The binder covers a mostly helical surface of a PilT protein domain protein from the Microgenomates group, where aromatic and aliphatic side chains lie beside acidic ones. Nothing here is measured: the structures and all effects on binding are a model's predictions.

Target: MEDKSKPIFVDSGALIALYVKNDQYHKEALAFWKNAKEEKLKFLTSNFIFDEATTWMLYKGGKEMSVDFGEYILSNSDILPIKLILPEDEKTAWELFKKLPVEVSYTDCTSFGLMKRLDLVHAFTFDKHFIQAGFQAQPP

Starting minibinder: MRRLLTRAELERRAERLRRRYGVGDEDTERGRRLAARHSREEYERAKAEFLRYEAQIRMIDVFQN

Here is the predicted structure of the unmutated complex.
């Protein structure tokens, strides 16, 4: 049984996988989301993830697709609240960014900083860097 | 922030594009014949719009269920 006491952090790759039918993880993302809702698990993401995901949508799918995507996220904050990255999270992120490998983005580091501050364990992500940072990736 | 279309409105818009351009039915002879009535540019614009409506319907289902 998964620990239900704390929310699952959702990264940009997971949001993209849910939204984009042709994403290689689309089916896995949908299955996980359905199971998680049935189990009444809670979610959150961050404003830096919102930035990264909408920017990716803009470049890959165009302005109209990116706006549609962003509107659905913003309109469903009761299910997927967007947490603000605080100055203390950015300080943590900067130290991690300096020491972690080139493949780990600053946005990833802000996610790690936020997760550490909120004492989160689980991330809905397909990015191995969350495991390498000591978190538990969902789906496994 | 613009108002989101309802699921029914999105379905109607997607269906109009399917009927006129064959988008979403490319695997059928009828869909290919409809697509052939239009320039490549017209078809690609209709396809992009159709995919936007499908994605929005999917997200309604994701957040509502």
């Amino acid at each position: 049984m998964e620990d239900k006491s704390k929310p699952i952090f959702v990264d940009s790759g997971a949001l993209i996988a849910l939204y984009v039918k042709n994403d290689q993880y689309h089916k896995e993302a949908l299955a996980f989301w359905k199971n998680a809702k049935e189990e009444k698990l809670k979610f959150l993401t961050s404003n830096f993830i919102f930035d990264e995901a909408t920017t990716w949508m803009l470049y890959k799918g165009g302005k109209e697709m990116s706006v549609d995507f962003g509107e659905y996220i913003l309109s469903n904050s009761d299910i997927l609240p967007i947490k603000l990255i605080l100055p203390e999270d950015e300080k943590t992120a900067w130290e991690l960014f300096k020491k972690l490998p080139v493949e780990v983005s600053y946005t990833d580091c802000t996610s790690f900083g936020l997760m550490k501050r909120l004492d989160l364990v689980h991330a809905f992500t397909f990015d191995k860097h969350f495991i390498q940072a000591g978190f538990q990736a969902q789906p496994p | 922030m613009r108002r989101l279309l309802t699921r029914a409105e999105l379905e109607r818009r997607a269906e109009r594009l399917r009927r006129r351009y064959g988008v979403g039915d490319e695997d059928t002879e009828r869909g290919r014949r409809l697509a052939a009535r239009h320039s490549r540019e017209e078809y690609e614009r209709a396809k992009a719009e159709f995919l936007r409506y499908e994605a929005q319907i999917r997200m309604i289902d994701v957040f509502q269920n």

The 65-residue binder meets this surface through its third helix and N-terminal loop. Each mutant is made from, and compared with, the baseline: the best design so far, initially the starting sequence.

## Mutant 1

What do Arg2Met, Gln56Met and Arg58Tyr do together? They are predicted to impair binding severely. In the baseline, loop residue Arg2 forms a salt bridge with target Asp68. On the third helix, Gln56 hydrogen-bonds to that same aspartate, and Arg58 to the backbone of target Tyr19. The mutant cannot be placed reliably; losing these polar links may be why, but no single mutation can be blamed.

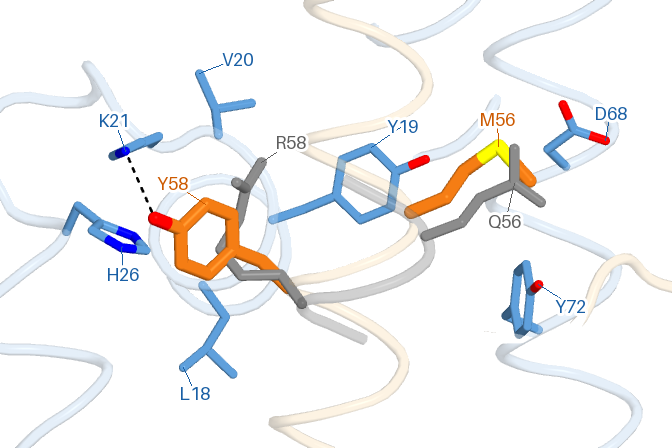
Arg58Tyr and Gln56Met near target Tyr19, Lys21 and Asp68, with old side chains gray, new ones orange and target residues blue. Each close-up shows one of several predicted models, with close polar atoms joined by dashes; the text follows the consensus of the predictions, so the two can differ.

## Mutant 2

How does Arg52Lys fare alone? It is predicted to impair binding. Arg52, on the third helix, forms salt bridges with target Glu64 and Asp68. Lysine keeps the charge but is shorter and lacks arginine's broad head, so it may span the acids less well here. Its position remains unresolved.

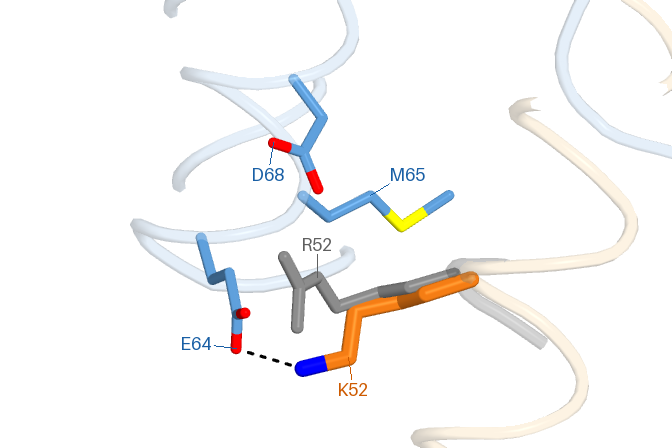
Arg52Lys beside target Glu64, Met65 and Asp68.

## Mutant 3

What follows from Arg52Gln, Met59Ile and Ile60Leu? Predicted binding is greatly impaired, and no dependable arrangement emerges. Glutamine cannot form Arg52's salt bridges. Further along the helix, the other mutations reshape Met59, which lies against target Tyr19 and Tyr72, and Ile60, which also touches Tyr72. Charge, shape or both could be responsible.

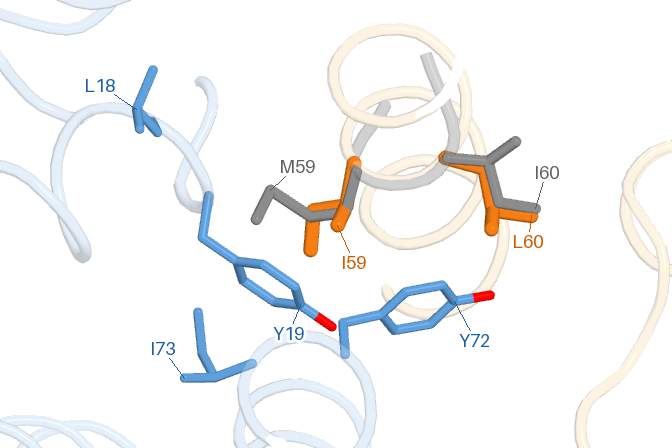
Met59Ile and Ile60Leu laid onto the baseline pose, near target Tyr19 and Tyr72.

## Mutant 4

What is the effect of Gln56Asp? The model predicts impaired binding. Gln56 rests against target Tyr72 and hydrogen-bonds to Asp68. Aspartate brings a negative charge toward that acid, a plausible cost in this setting, although the mutant's contacts are uncertain.

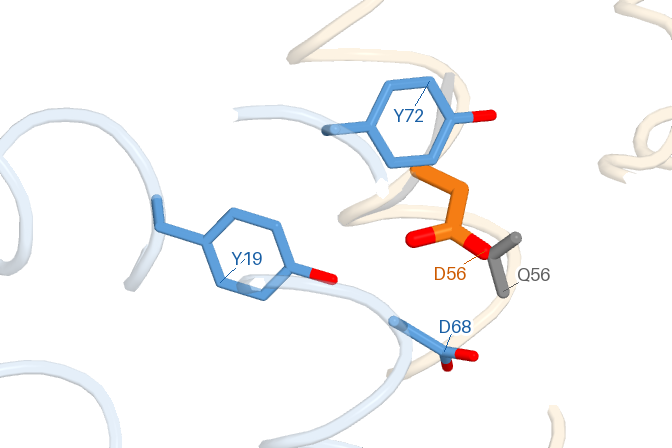
Gln56Asp laid onto the baseline pose, with target Tyr19, Asp68 and Tyr72.

## Mutant 5

And Phe63Lys? It is predicted to impair binding drastically, leaving no trustworthy pose. Phe63, at the end of the third helix, nestles among target Trp33, Ile73, Asn76 and Ile79. This largely nonpolar pocket probably suits a hydrophobic ring much better than a flexible chain with a charged tip.

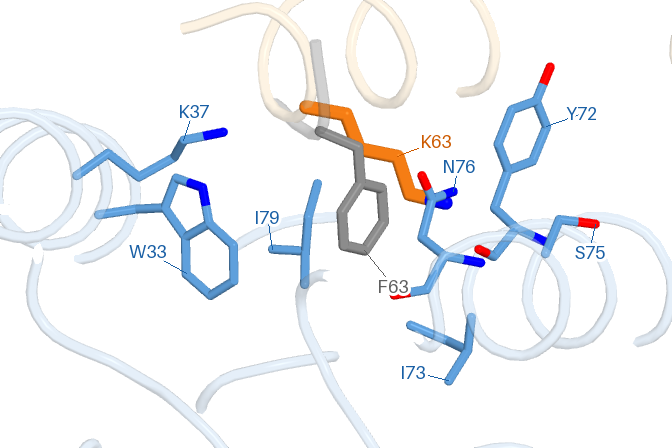
Phe63Lys laid onto the baseline pose, among target Trp33, Ile73, Asn76 and Ile79.

## Mutant 6

How do Arg52Tyr, Glu54His and Gln56Phe perform? Together they are predicted to impair binding heavily. Glu54, also on the third helix, only grazes target Lys21, whereas Arg52 and Gln56 both engage target Asp68. Rings may be poor substitutes for those polar partners, but the model offers no firm geometry to check.

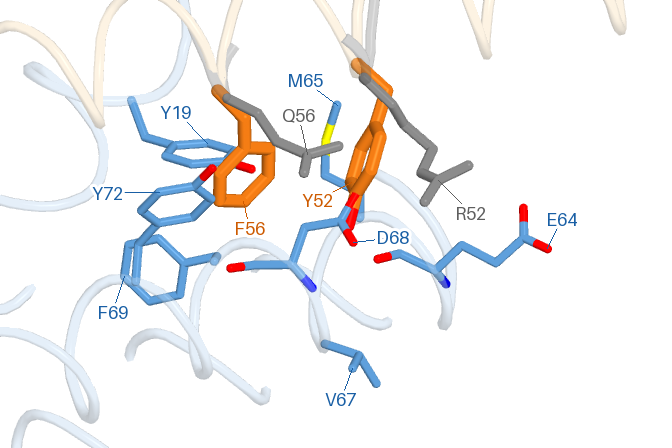
Arg52Tyr and Gln56Phe laid onto the baseline pose, near target Glu64, Asp68 and Tyr72.

## Mutant 7

What does Gln56Met do by itself? Binding is predicted to be impaired, and the binder's placement becomes uncertain. Methionine is similar in length to glutamine but cannot donate its hydrogen bond to target Asp68. This suggests that position 56 benefits from a polar group.

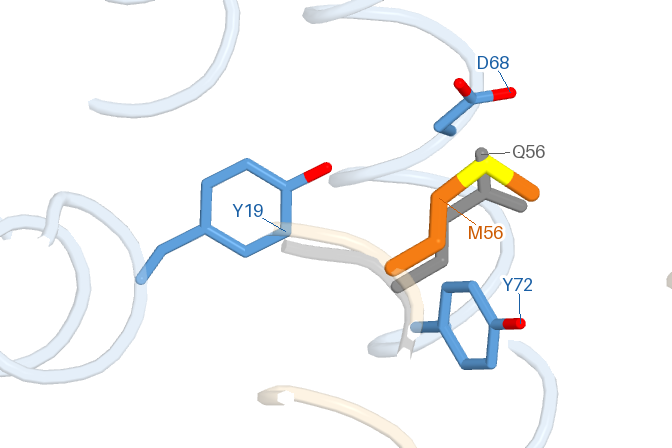
Gln56Met with target Tyr19, Asp68 and Tyr72.

## Mutant 8

What comes of Arg58Ile, Met59Phe and Phe63Val? The combination is predicted to impair binding sharply. It removes Arg58's hydrogen bond to the target Tyr19 backbone, enlarges residue 59 and shrinks the side chain facing target Trp33 and Ile79. Valine may underfill that pocket, but the effects cannot be separated and no clear pose results.

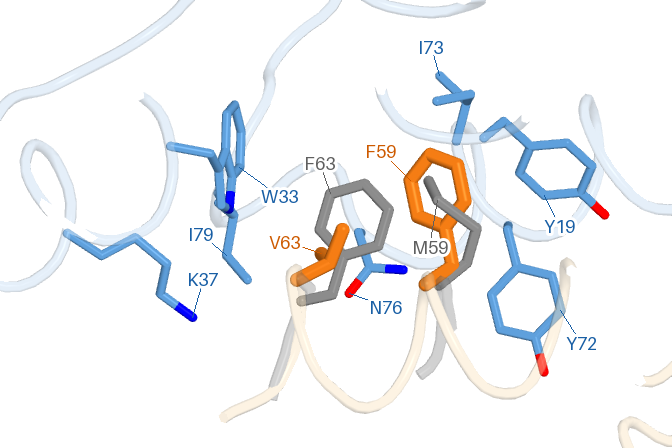
Phe63Val and Met59Phe near target Tyr19, Trp33, Tyr72 and Ile79.

## Mutant 9

Where does Ile60Phe leave the design? It is predicted to impair binding. Ile60 leans on target Tyr72, and a rigid ring may be too bulky for that spot. With no reliable structure for the mutant, crowding is only a guess.

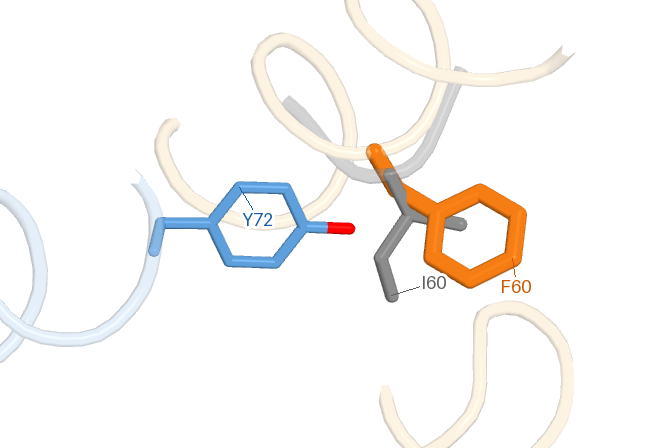
Ile60Phe beside target Tyr72.

## Mutant 10

What happens with Arg52Lys, Gln56Asp and Arg58Ile? They are predicted to improve binding, and this mutant becomes the baseline. Lys52 keeps the salt bridge to target Asp68 and, though no longer paired with Glu64, lies along it and Met65. Asp56 hydrogen-bonds to target Tyr19 instead of Asp68, whose like charge remains close. Ile58 gives up the backbone hydrogen bond but rests against target Lys21 and His26.

Elsewhere, binder Glu54 gains a salt bridge to target Lys21 and Leu4 reaches target Glu71, while Arg2 loses its bridge and Met1 leaves target Leu74. Arg52Lys and Gln56Asp are each unfavorable alone, so context evidently matters. Ile58 may enable the new arrangement, but no mutant isolates it.

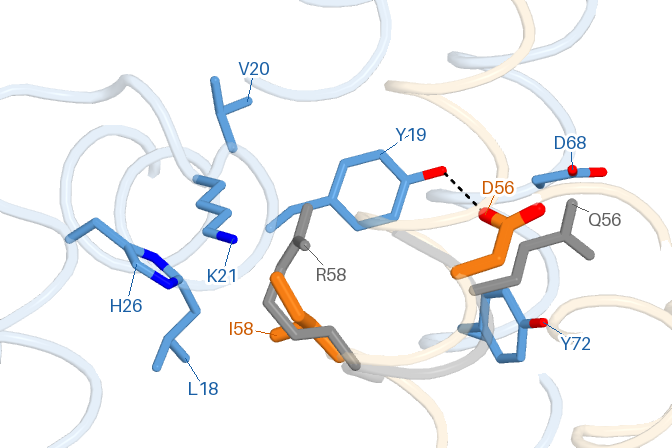
Arg58Ile and Gln56Asp near target Tyr19, Lys21, His26 and Asp68.

## Mutant 11

What about Leu10Gln, in the first helix? It is predicted to impair binding. Leu10 scarcely reaches target Tyr72, whereas glutamine hydrogen-bonds to it. Binder Arg2 also regains its bridge to target Asp68, while Asp56 stops pressing against that residue. These contacts do not explain the outcome: added bonds need not make a better design.

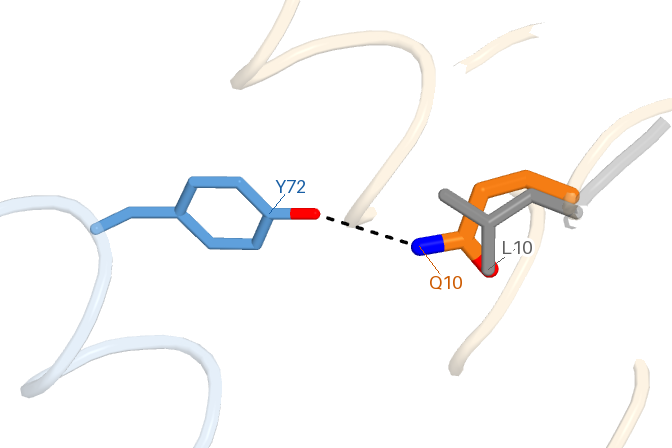
Leu10Gln beside target Tyr72.

## Mutant 12

How does Glu54Gln compare? Predicted binding is essentially unchanged, and the baseline keeps Glu54. The salt bridge to target Lys21 gives way to a glancing touch, so that charge pair appears to contribute little.

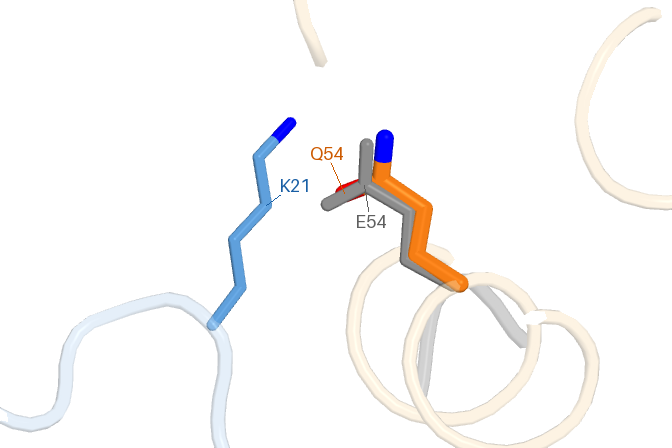
Glu54Gln beside target Lys21.

## Mutant 13

What results from Lys52Ile, Glu54Tyr and Asn65Asp? Binding is predicted to be badly impaired, with no convincing pose. Binder residues 52 and 54 lose their ability to form salt bridges with target Asp68 and Lys21, and the terminal residue, which just brushes target Lys37, becomes acidic. Since Glu54's charge seems dispensable, losing Lys52 is a reasonable suspect, though tyrosine's bulk could also matter.

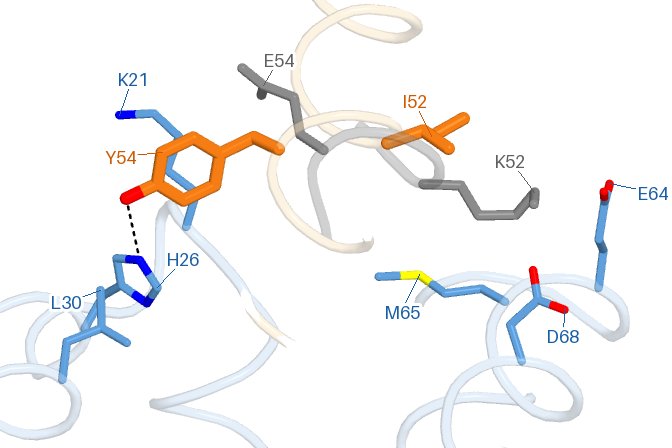
Glu54Tyr and Lys52Ile near target Lys21, Glu64 and Asp68.

## Mutant 14

How does the binder respond to Leu4Tyr, Lys52Tyr and Ala55Ile? The model predicts strongly impaired binding and cannot settle on a placement. Leu4, in the loop, touches target Glu71 and Tyr72; Ala55, on the third helix, sits against target Tyr19. Larger side chains may crowd either site, and the positive charge facing target Asp68 is removed as well.

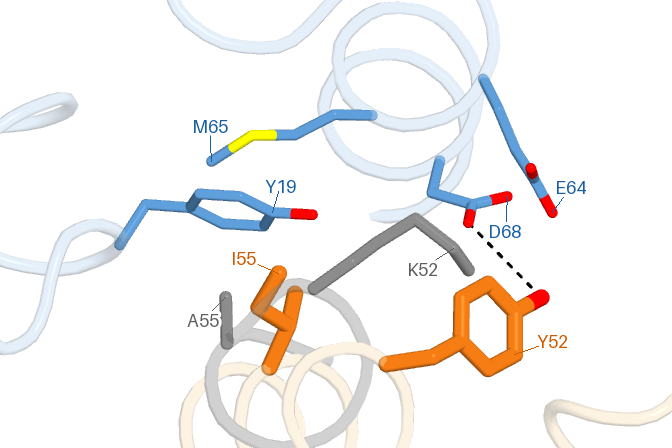
Lys52Tyr and Ala55Ile near target Tyr19, Glu64 and Asp68.

## Mutant 15

What do Met1Lys, Leu4Ala and Lys52Arg bring? They are predicted to impair binding. Residue 1 makes no lasting contact either way, but Ala4 loses leucine's hold on target Glu71 and Tyr72. Arg52 bridges target Glu64 and Asp68, binder Arg2 pairs with Asp68, and binder Arg3 with Asp68 and Glu71. Meanwhile, Asp56 loses its hydrogen bond to target Tyr19, and Ile60 comes off target Tyr72. The extra salt bridges apparently do not make up for these losses.

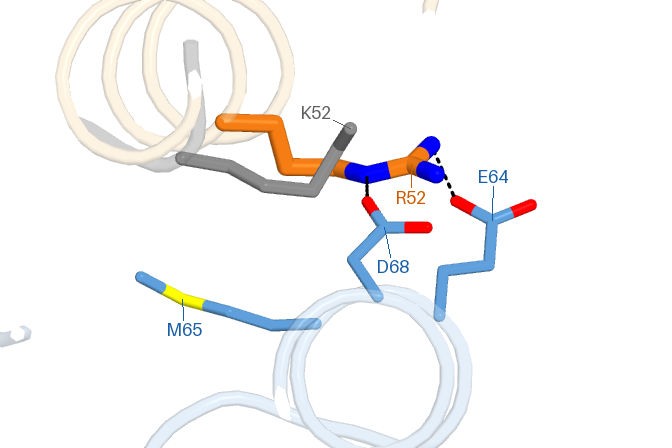
Lys52Arg beside target Glu64, Met65 and Asp68.

## Mutant 16

What is the outcome of Leu51Arg, Ala55Phe and Phe63Trp? Predicted binding is impaired, and the interface is poorly defined. Leu51, on the third helix, hardly meets target Asn22. Ala55 is already against target Tyr19, however, and Phe63 is surrounded by its pocket, which in this baseline includes target Tyr72 and Leu80. Either larger ring might fit poorly.

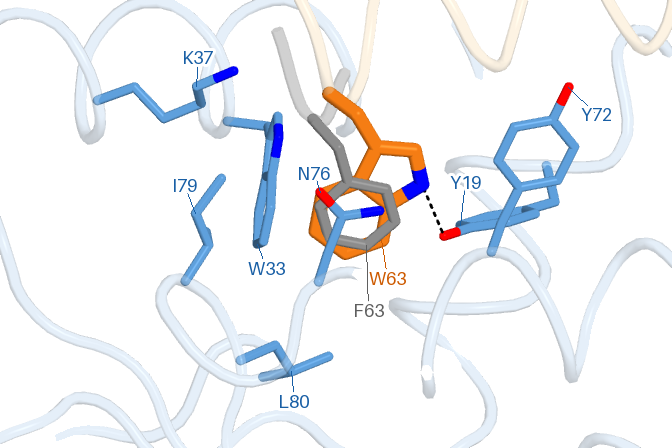
Phe63Trp among target Trp33, Tyr72, Ile79 and Leu80.

## Mutant 17

What does Arg2Trp do? It is predicted to improve binding, and joins the baseline. Arg2 has only a marginal contact with target Glu71 at this stage. Tryptophan lies against target Glu64 and Val67 and hydrogen-bonds to Asp68. Its broad ring and NH donor seem well matched to a patch that mixes nonpolar surface with acids.

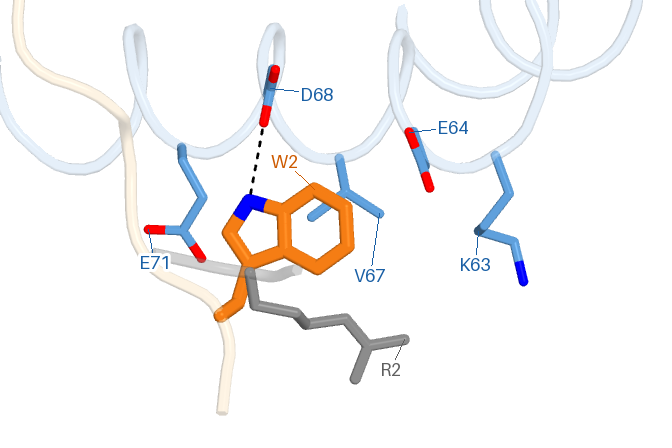
Arg2Trp near target Glu64, Val67, Asp68 and Glu71.

## Mutant 18

How does Met59Phe fare on its own? The model predicts improved binding, and the mutation is kept. Met59 touches target Tyr19, Phe69 and Tyr72; phenylalanine retains these and also reaches Leu18 and Ile73, probably filling the hydrophobic hollow more completely. Its presence in mutant 8 shows how companion mutations or a different baseline can hide a useful change.

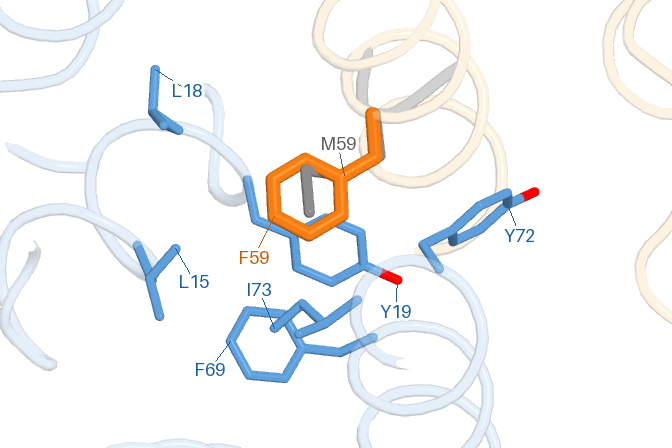
Met59Phe among target Leu18, Tyr19, Phe69, Tyr72 and Ile73.

## What the target wants

Mutant 18 is the best design overall, carrying Arg2Trp, Arg52Lys, Gln56Asp, Arg58Ile and Met59Phe. Its interface is modelled with confidence, and it is predicted to bind far better than the starting design.

Final sequence: MWRLLTRAELERRAERLRRRYGVGDEDTERGRRLAARHSREEYERAKAEFLKYEADIIFIDVFQN

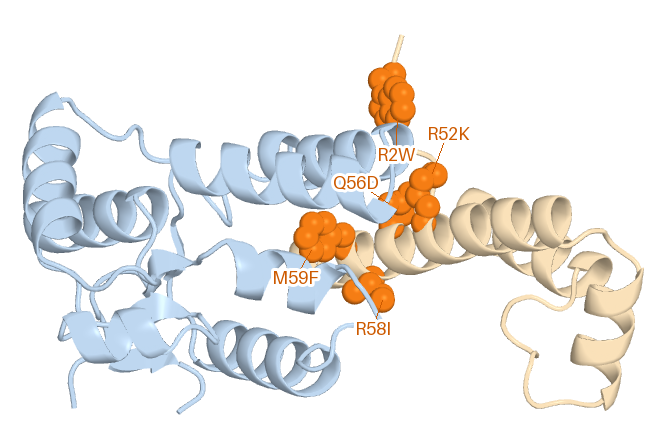
The final complex, with the target pale blue, the binder pale orange and side chains that differ from the start as orange spheres.

The predictions favor a hydrophobic core built on binder Phe59, among target Leu18, Tyr19, Phe69, Tyr72 and Ile73, and binder Phe63, in the pocket lined by target Trp33 and Ile79. Around it, they favor a small Ala55 against target Tyr19 and aliphatic Leu4 and Ile60 against target Tyr72, although the evidence at positions 4 and 55 comes only from combined mutations. Binder Val62 rests on target Trp33, and its backbone and that of Asn65 hydrogen-bond to target Lys37.

By target Glu64 and Asp68, the predictions favor tryptophan at binder position 2 and a positive charge at 52. Position 56 appears to need a polar group, with Lys52, Asp56 and Ile58 best treated as a set. The charge at 54 seems optional.

They argue against lysine at 63, phenylalanine at 60, methionine at 56 and glutamine at 10, and against trading packing around target Tyr72 for more salt bridges.